# Seventeen single swaps on a minibinder for molybdopterin synthase

The target is the molybdopterin synthase catalytic subunit from Spiribacter.

Target sequence: MTERVDAAAIDLDQLFDDTASADAGAVVVFGGTVRRHHAGQSVTDIEYSAYAPLAERALATVESEALSRFDIISCAIRHRTGRLAVGELSVVVVVRAAHRAEAFDAARFAIDRLKATAPVWKRETYADGSQVYQQGETLPGAGESVE

Starting binder sequence: SAEIYKRKLRAKIDAGAKIKEVIKALNEYIKEIKKEYKGNLAIANNSEKFLSTLIIVIKTLSNKEALKLASDLLDFLDKMIKEMQ

A model of the two together, with the target as the first chain:
Amino acid sequence: MTERVDAAAIDLDQLFDDTASADAGAVVVFGGTVRRHHAGQSVTDIEYSAYAPLAERALATVESEALSRFDIISCAIRHRTGRLAVGELSVVVVVRAAHRAEAFDAARFAIDRLKATAPVWKRETYADGSQVYQQGETLPGAGESVE
Amino acid sequence: SAEIYKRKLRAKIDAGAKIKEVIKALNEYIKEIKKEYKGNLAIANNSEKFLSTLIIVIKTLSNKEALKLASDLLDFLDKMIKEMQ
């Protein structure tokens, strides 16, 4: 199953359609994009790699945790794999809820939790052709490591 | 060394160990990876994250499914470590 983890570009329109609910008064979308580092090196692309069977289950677990901990209607997560250019979406979280407070809280929880647990790793390629494997840490707001 | 702990973990998986025993061996392997690869944070942190996530996930699976997933993840992790060295 590759519904949550896929090499294809994330289809936001389809995701909105799939999560739509007449009971929802709020939708919150978080999108993670590939950005250029400014510390003297320009990123040309990032390659995301995942062990899809574990990654699919990990993302499903985050969705279920969000549903159990917050009064929301739905939480849907998509993570892209493969080579991405600067500006492309690597991860999307869509939360639907009756009201905005729960939607924001759950979306923040979901992105922080998936950054801490999703079994993906990335390799950045720089303009000089050099490549660096990132540490796999996340920064929920200010950053956080999984212990 | 981390290789010794990995071999012990694989032996438990191959022998059909219970999930609780596998989790204990996974935690021991995580500690050894962090120690052995403290000079290579890409390996240390990604390995810890993948193995910690495996622990979370296998707690929800049957023993048979847990052992299969654990074995396959170790194979994937071997490839990741080789690439990052």

Every structure and every outcome below is a computer model's opinion of the interface; nothing here was measured at the bench.

## Mutant 1: L41F

The L41F mutant was predicted to bind the target about as well as the running best, which at this point was the starting design. Leu41 sits on the binder's third helix, where it rested against the target's Gln135. Phe41 is larger and aromatic, yet it rested against the same residue. A bulkier side chain probably gained little because its only partner here was still one polar glutamine. The starting design remained the running best.

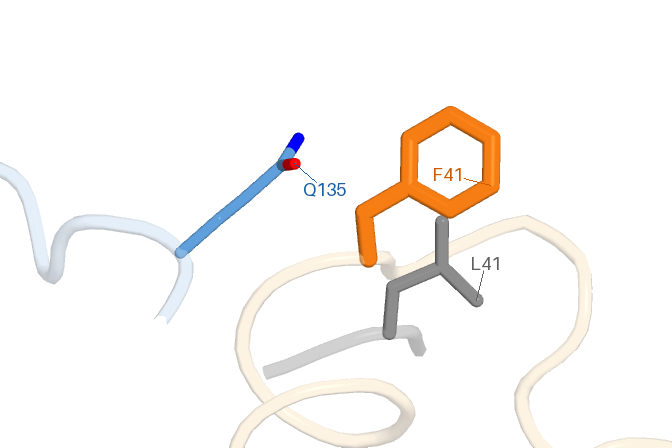
L41F with the target's Gln135; the old side chain is gray, the new one orange and the target's residue blue. Throughout, dashed lines are the polar contacts of just the one model drawn; the discussion ignores those that don't recur across predictions.

## Mutant 2: F50D

F50D was predicted to be strongly unfavorable for binding. Phe50, also on helix 3, had been pressed against the target's Pro119, Val120 and Trp121, a largely greasy surface. With Asp50 in its place, the model could no longer position the binder with any confidence, so there are no new contacts to read. The likely reason is that a small, negatively charged side chain is a poor replacement for an aromatic ring on a hydrophobic patch. The swap was dropped.

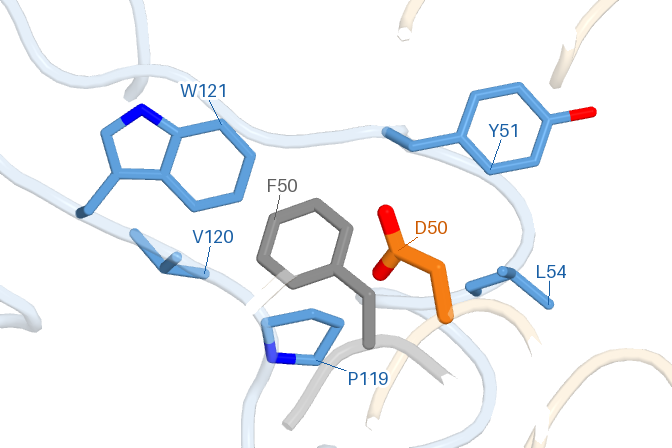
F50D with the target's Tyr51, Leu54, Pro119, Val120 and Trp121.

## Mutant 3: I56V

Here's what I56V did to this binder: it kept the predicted affinity about the same. Ile56, on helix 3, made only marginal contact with the target's Thr61, Arg113 and Thr117. Val56, one carbon shorter, made no lasting contact with the target at all. Since there was so little contact to lose, trimming the side chain probably cost little. The starting design was kept.

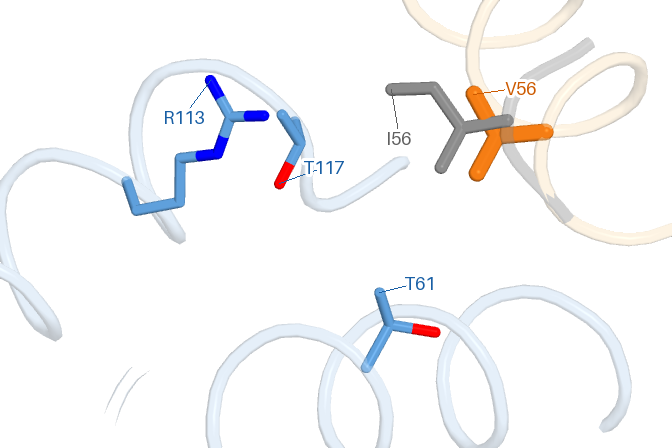
I56V with the target's Thr61, Arg113 and Thr117.

## Mutant 4: E48K

Engineered into the running best, the E48K mutation was predicted to loosen binding to the target by a large margin. Glu48 lies on helix 3, but it had no lasting contact with the target to begin with. With Lys48 the model again lost its confident placement of the binder. The old contacts therefore don't explain the size of the drop. The swap does reverse a charge, from negative to positive, and that may have disturbed the surroundings of this residue, though the model doesn't show how. The running best was unchanged.

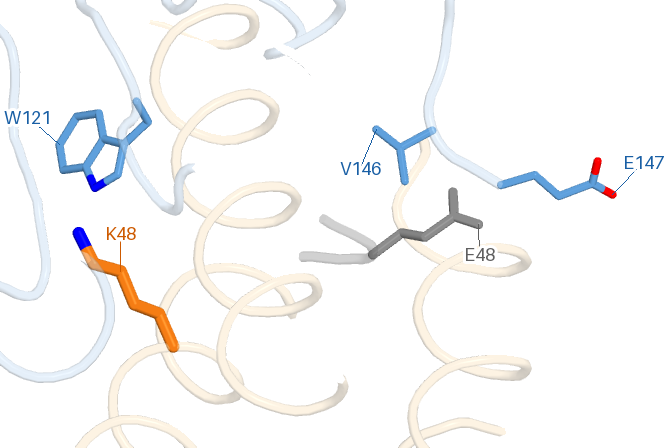
E48K, with the mutant laid onto the earlier design's pose, and the target's Trp121, Val146 and Glu147.

## Mutant 5: L41Q

What L41Q did to predicted binding, relative to the running best, was essentially nothing. This swap returned to position 41, this time replacing the greasy leucine with a polar glutamine. Gln41 still lay against the target's Gln135, as Leu41 had. A lone contact with a polar partner probably places few demands on the side chain, which would also fit the result for phenylalanine here. The starting design carried on.

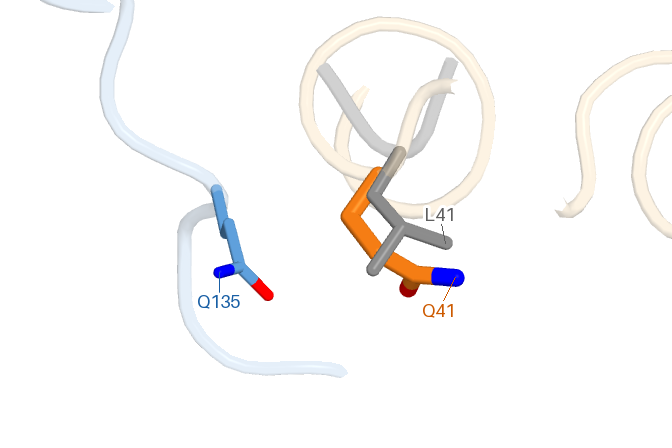
L41Q with the target's Gln135.

## Mutant 6: K49Q

The K49Q mutant was predicted to bind the target about equally well. On helix 3, the side chain of Lys49 had hydrogen-bonded to the backbone of the target's Lys115 and Ala118, while also lying against Ala116, Thr117 and Ala118. Gln49 hydrogen-bonded to the backbone of Ala116 and Ala118 instead. Both side chains are polar and fairly long, so glutamine could probably stand in for lysine without needing the positive charge. Some contacts shifted on helix 4 as well, including the loss of the binder's Glu83 salt bridge to the target's Arg123. The running best stayed as it was.

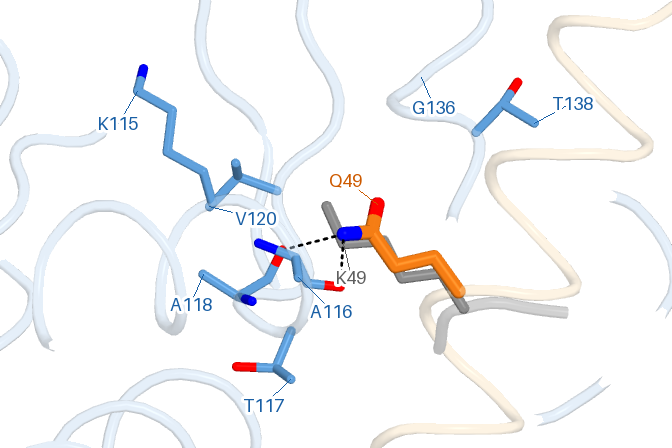
K49Q with the target's Lys115, Ala116, Thr117, Ala118, Val120, Gly136 and Thr138.

## Mutant 7: L73I

L73I was predicted to be neutral for binding. Leu73 is on the fourth helix, where it touched the target's Tyr51 and Leu54. Ile73 touched the same two residues. Leucine and isoleucine are equally greasy and the same size, differing only in where they branch, so a near-tie is plausible. The swap was not carried forward.

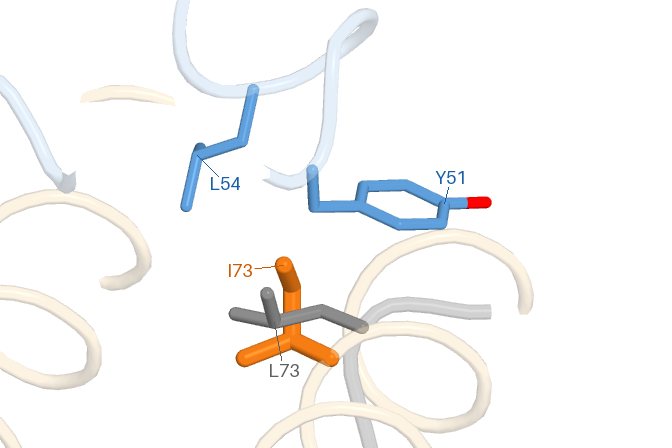
L73I with the target's Tyr51 and Leu54.

## Mutant 8: F50K

Here's what F50K did to this binder: it lowered the predicted affinity sharply. Phe50 had been held against the target's Pro119, Val120 and Trp121. Lys50 kept only marginal contact with Leu54, Pro119 and Trp121. Neighboring Ile56 and Val57 picked up contacts with the target's Thr117 and Ala58, but these evidently did not compensate. As with aspartate, a charged group probably sits badly where an aromatic ring had met a hydrophobic surface; the sign of the charge made no obvious difference. The starting design was retained.

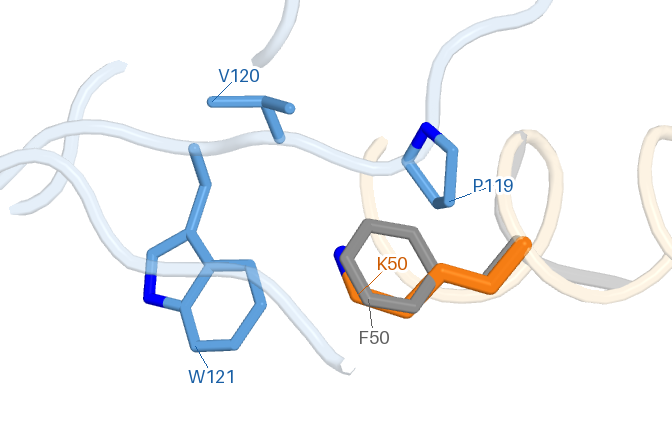
F50K with the target's Pro119, Val120 and Trp121.

## Mutant 9: M80V

Engineered into the running best, the M80V mutation was predicted to loosen binding to the target. Met80, on helix 4, lay against the target's Trp121, and Val80 still did. Valine is shorter, however, and probably covered less of that large aromatic ring. The binder's Glu83, one helical turn along, also lost its salt bridge with the target's Arg123 and its contact with Tyr133, so the change was not confined to position 80. The swap was dropped.

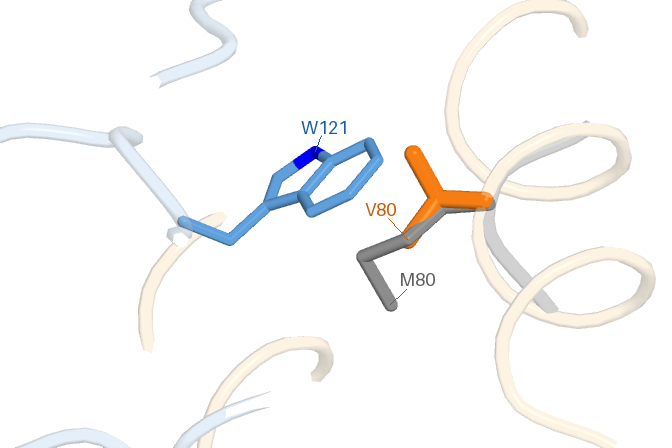
M80V with the target's Trp121.

## Mutant 10: N45Q

What N45Q did to predicted binding, relative to the running best, was essentially nothing. Asn45 on helix 3 had rested against the target's Gln135. Gln45, which has the same amide group on a longer stem, moved over to Gly136, while the binder's Glu48 came into contact with Thr138. Swapping one neighbor for another, with no change in chemistry, probably left the balance where it was. The running best was still the starting design.

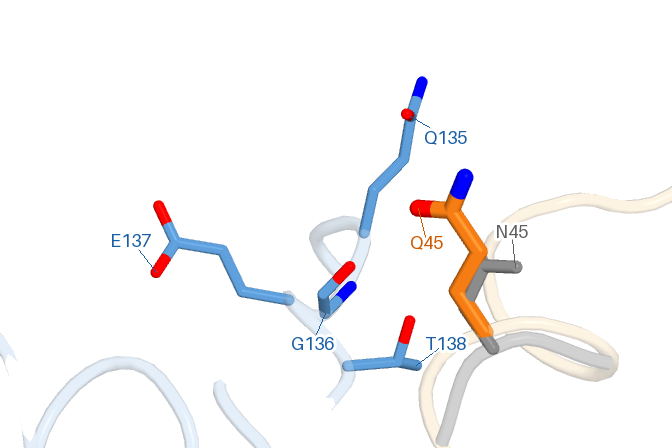
N45Q with the target's Gln135, Gly136, Glu137 and Thr138.

## Mutant 11: M80K

The M80K mutant was predicted to bind the target better than the running best. Met80 had only lain against the target's Trp121. Lys80 kept that contact and added a hydrogen bond to Ser49. Lysine's long carbon stem can cover an aromatic ring while its charged end finds a polar partner, which may be why it did well here. The accounting is not clean, though: the binder's Asn46 and Leu77 gained contact with Trp121, while Phe76 lost it and Glu83 lost its salt bridge to Arg123. M80K was carried forward, and every later mutant was built on it.

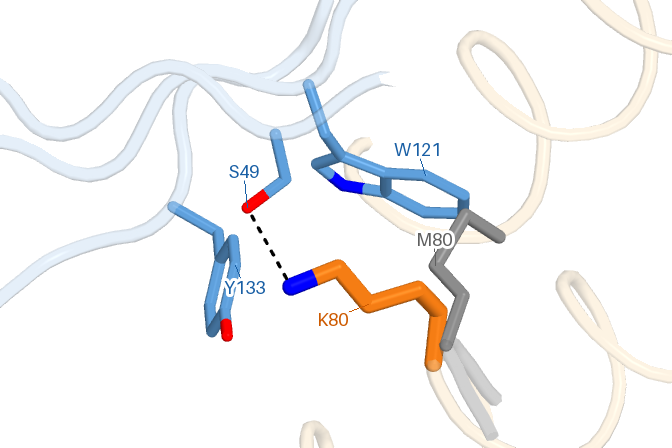
M80K with the target's Ser49, Trp121 and Tyr133.

## Mutant 12: I56M

I56M was predicted to be neutral for binding. Ile56 still made no more than marginal contact with the target's Thr61, Arg113 and Thr117. The longer, flexible Met56 settled against Thr61. One firmer contact at this spot probably added too little to register, just as the shorter valine had taken too little away. The running best remained the design with M80K.

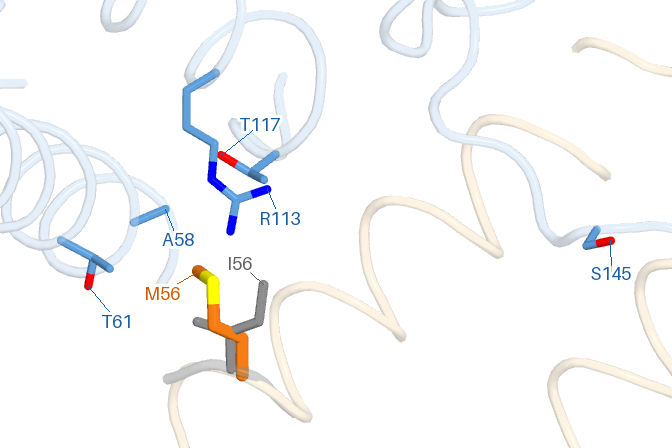
I56M with the target's Ala58, Thr61, Arg113, Thr117 and Ser145.

## Mutant 13: F76L

Here's what F76L did to this binder: it kept the predicted affinity roughly unchanged. In the running best, Phe76 on helix 4 lay against the target's Ala50 and Tyr51. Leu76 kept Tyr51, gave up Ala50 and reached Trp121. Leucine is smaller and not aromatic but still hydrophobic, and that was probably enough for this surface. Elsewhere, the binder's Lys80 gained a hydrogen bond to Tyr133, while Asn45 lost one to the backbone of Gln135. Phe76 stayed in the running best.

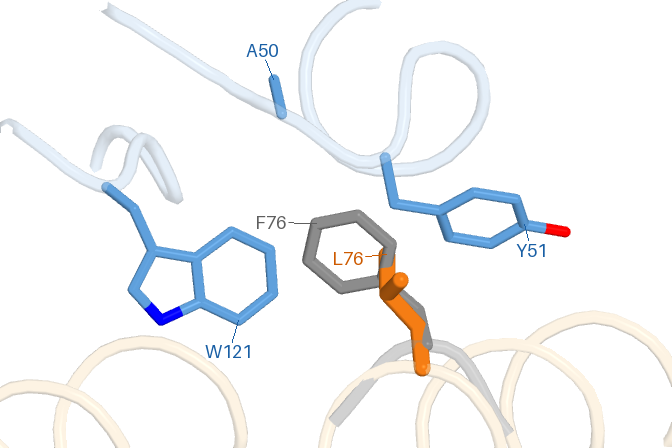
F76L with the target's Ala50, Tyr51 and Trp121.

## Mutant 14: L73S

Engineered into the running best, the L73S mutation was predicted to tighten binding to the target. Leu73 had touched the target's Tyr51 and Leu54; Ser73 kept only Tyr51. The residue's own contacts therefore don't explain the gain. Serine is much smaller than leucine, and the extra room may have let its neighbors settle differently. The binder's Phe50 did gain Leu54, Phe76 gained Trp121 and Lys80 gained a hydrogen bond to Tyr133, but other contacts were lost, among them a hydrogen bond between the binder's Asp72 and Tyr51. L73S joined M80K in the running best.

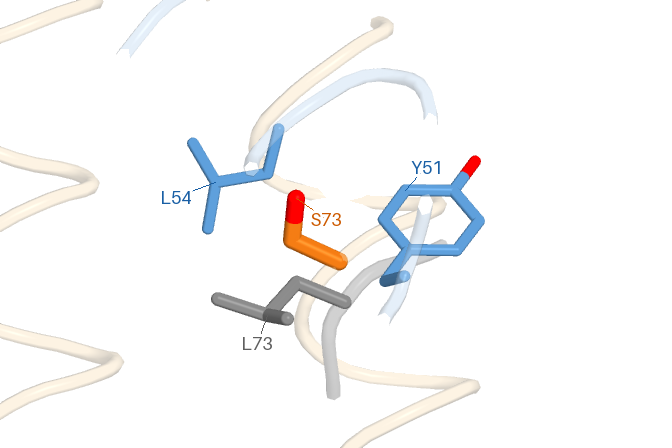
L73S with the target's Tyr51 and Leu54.

## Mutant 15: L41M

What L41M did to predicted binding, relative to the running best, was essentially nothing. Met41 lay against the target's Gln135, as Leu41 did. Methionine is about as greasy as leucine, only more flexible, and this position had already accepted both an aromatic and a polar side chain. The one contact here probably carries little weight. The running best kept Leu41.

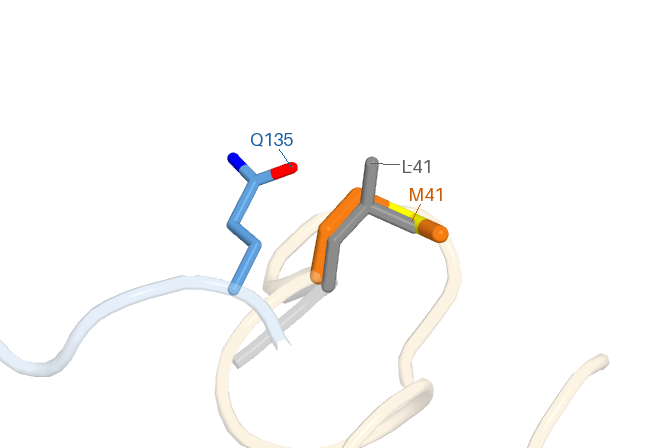
L41M with the target's Gln135.

## Mutant 16: M84L

The M84L mutant was predicted to bind the target about as well as the running best. Met84, toward the end of helix 4, lay against the target's Trp121 and Tyr133, and Leu84 touched both as well. Either hydrophobic side chain can probably cover these two aromatic residues. The binder's Leu61 also picked up contact with Arg57, without a visible benefit. Met84 was kept.

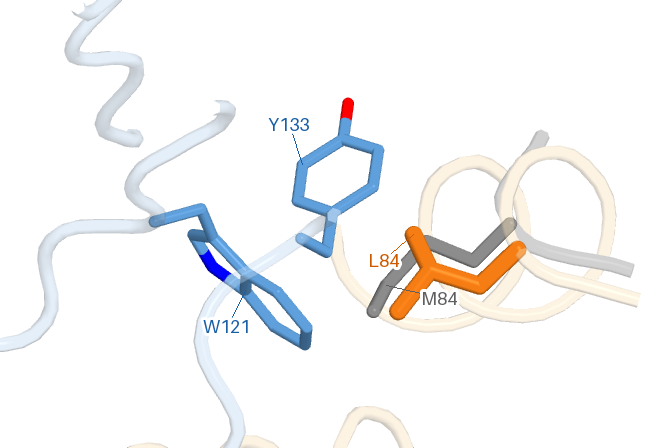
M84L with the target's Trp121 and Tyr133.

## Mutant 17: K80I

K80I was predicted to be neutral for binding. In the running best, Lys80 hydrogen-bonded to the target's Ser49 and Tyr133 and lay against Trp121 and Tyr133. Ile80 kept only Trp121, yet the prediction barely moved. Isoleucine's greasy bulk on the tryptophan may have made up for the lost hydrogen bonds. That leaves some doubt about how much those bonds had contributed to the gain from M80K. Lys80 stayed.

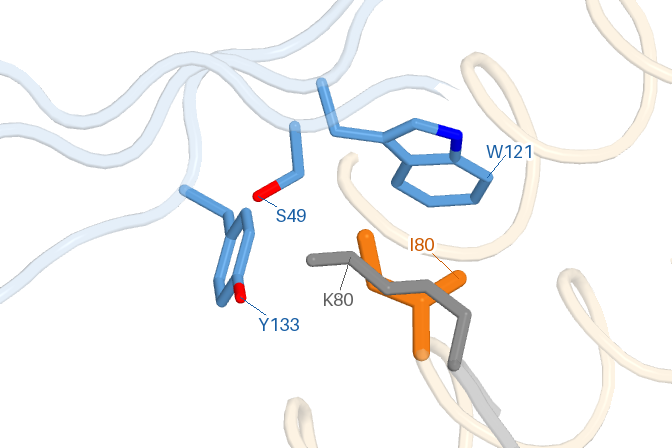
K80I with the target's Ser49, Trp121 and Tyr133.

## The final design

The overall best was the starting design with two swaps, M80K/L73S. It was predicted to bind far better than the start, with a confidently modelled interface.

Final binder sequence: SAEIYKRKLRAKIDAGAKIKEVIKALNEYIKEIKKEYKGNLAIANNSEKFLSTLIIVIKTLSNKEALKLASDSLDFLDKKIKEMQ

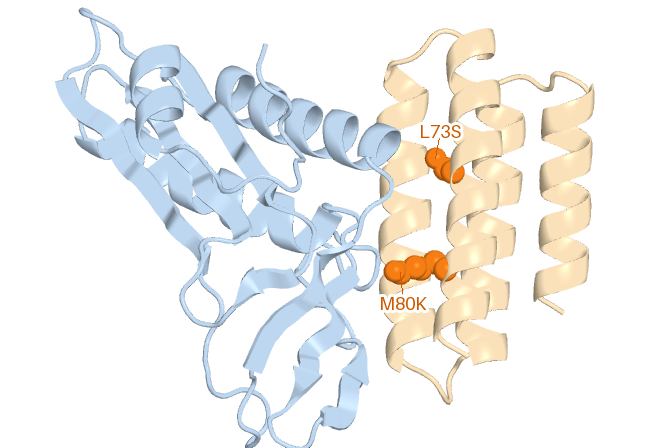
The whole final complex, with the target in pale blue, the binder in pale orange and the side chains that differ from the start as orange spheres.

## What this target wants from a binder

The predictions favor a hydrophobic side chain at position 50, facing the target's Pro119 and Trp121. Phenylalanine served well there, and both charged replacements were heavily penalized. Other greasy residues were not tried, so the need for an aromatic ring is unproven.

On helix 4, positions 76, 80 and 84 lie along the target's Tyr51, Trp121 and Tyr133. Phenylalanine or leucine served equally at 76, and methionine or leucine at 84. Position 80 seems to want reach or bulk: valine fell short and lysine improved on methionine, but isoleucine later matched lysine, so a hydrogen bond there looks helpful at most, not required. At position 73, small and polar serine was favored over leucine, while isoleucine was no improvement, for reasons the contacts leave open.

Position 49 suits a polar side chain long enough to hydrogen-bond to the target's backbone around Lys115 to Ala118; lysine and glutamine did equally well. Asn46 and Thr53 make similar backbone hydrogen bonds, to Gln134 and Thr117, but neither was ever varied, so their importance is only a guess.

Positions 41, 45 and 56 tolerated everything tried and seem poor places to look for large gains. The clearest things to avoid are a charge at position 50 and lysine at position 48. The second warning rests on a single mutant, and shows that a residue without lasting contact with the target can still matter a great deal to the prediction.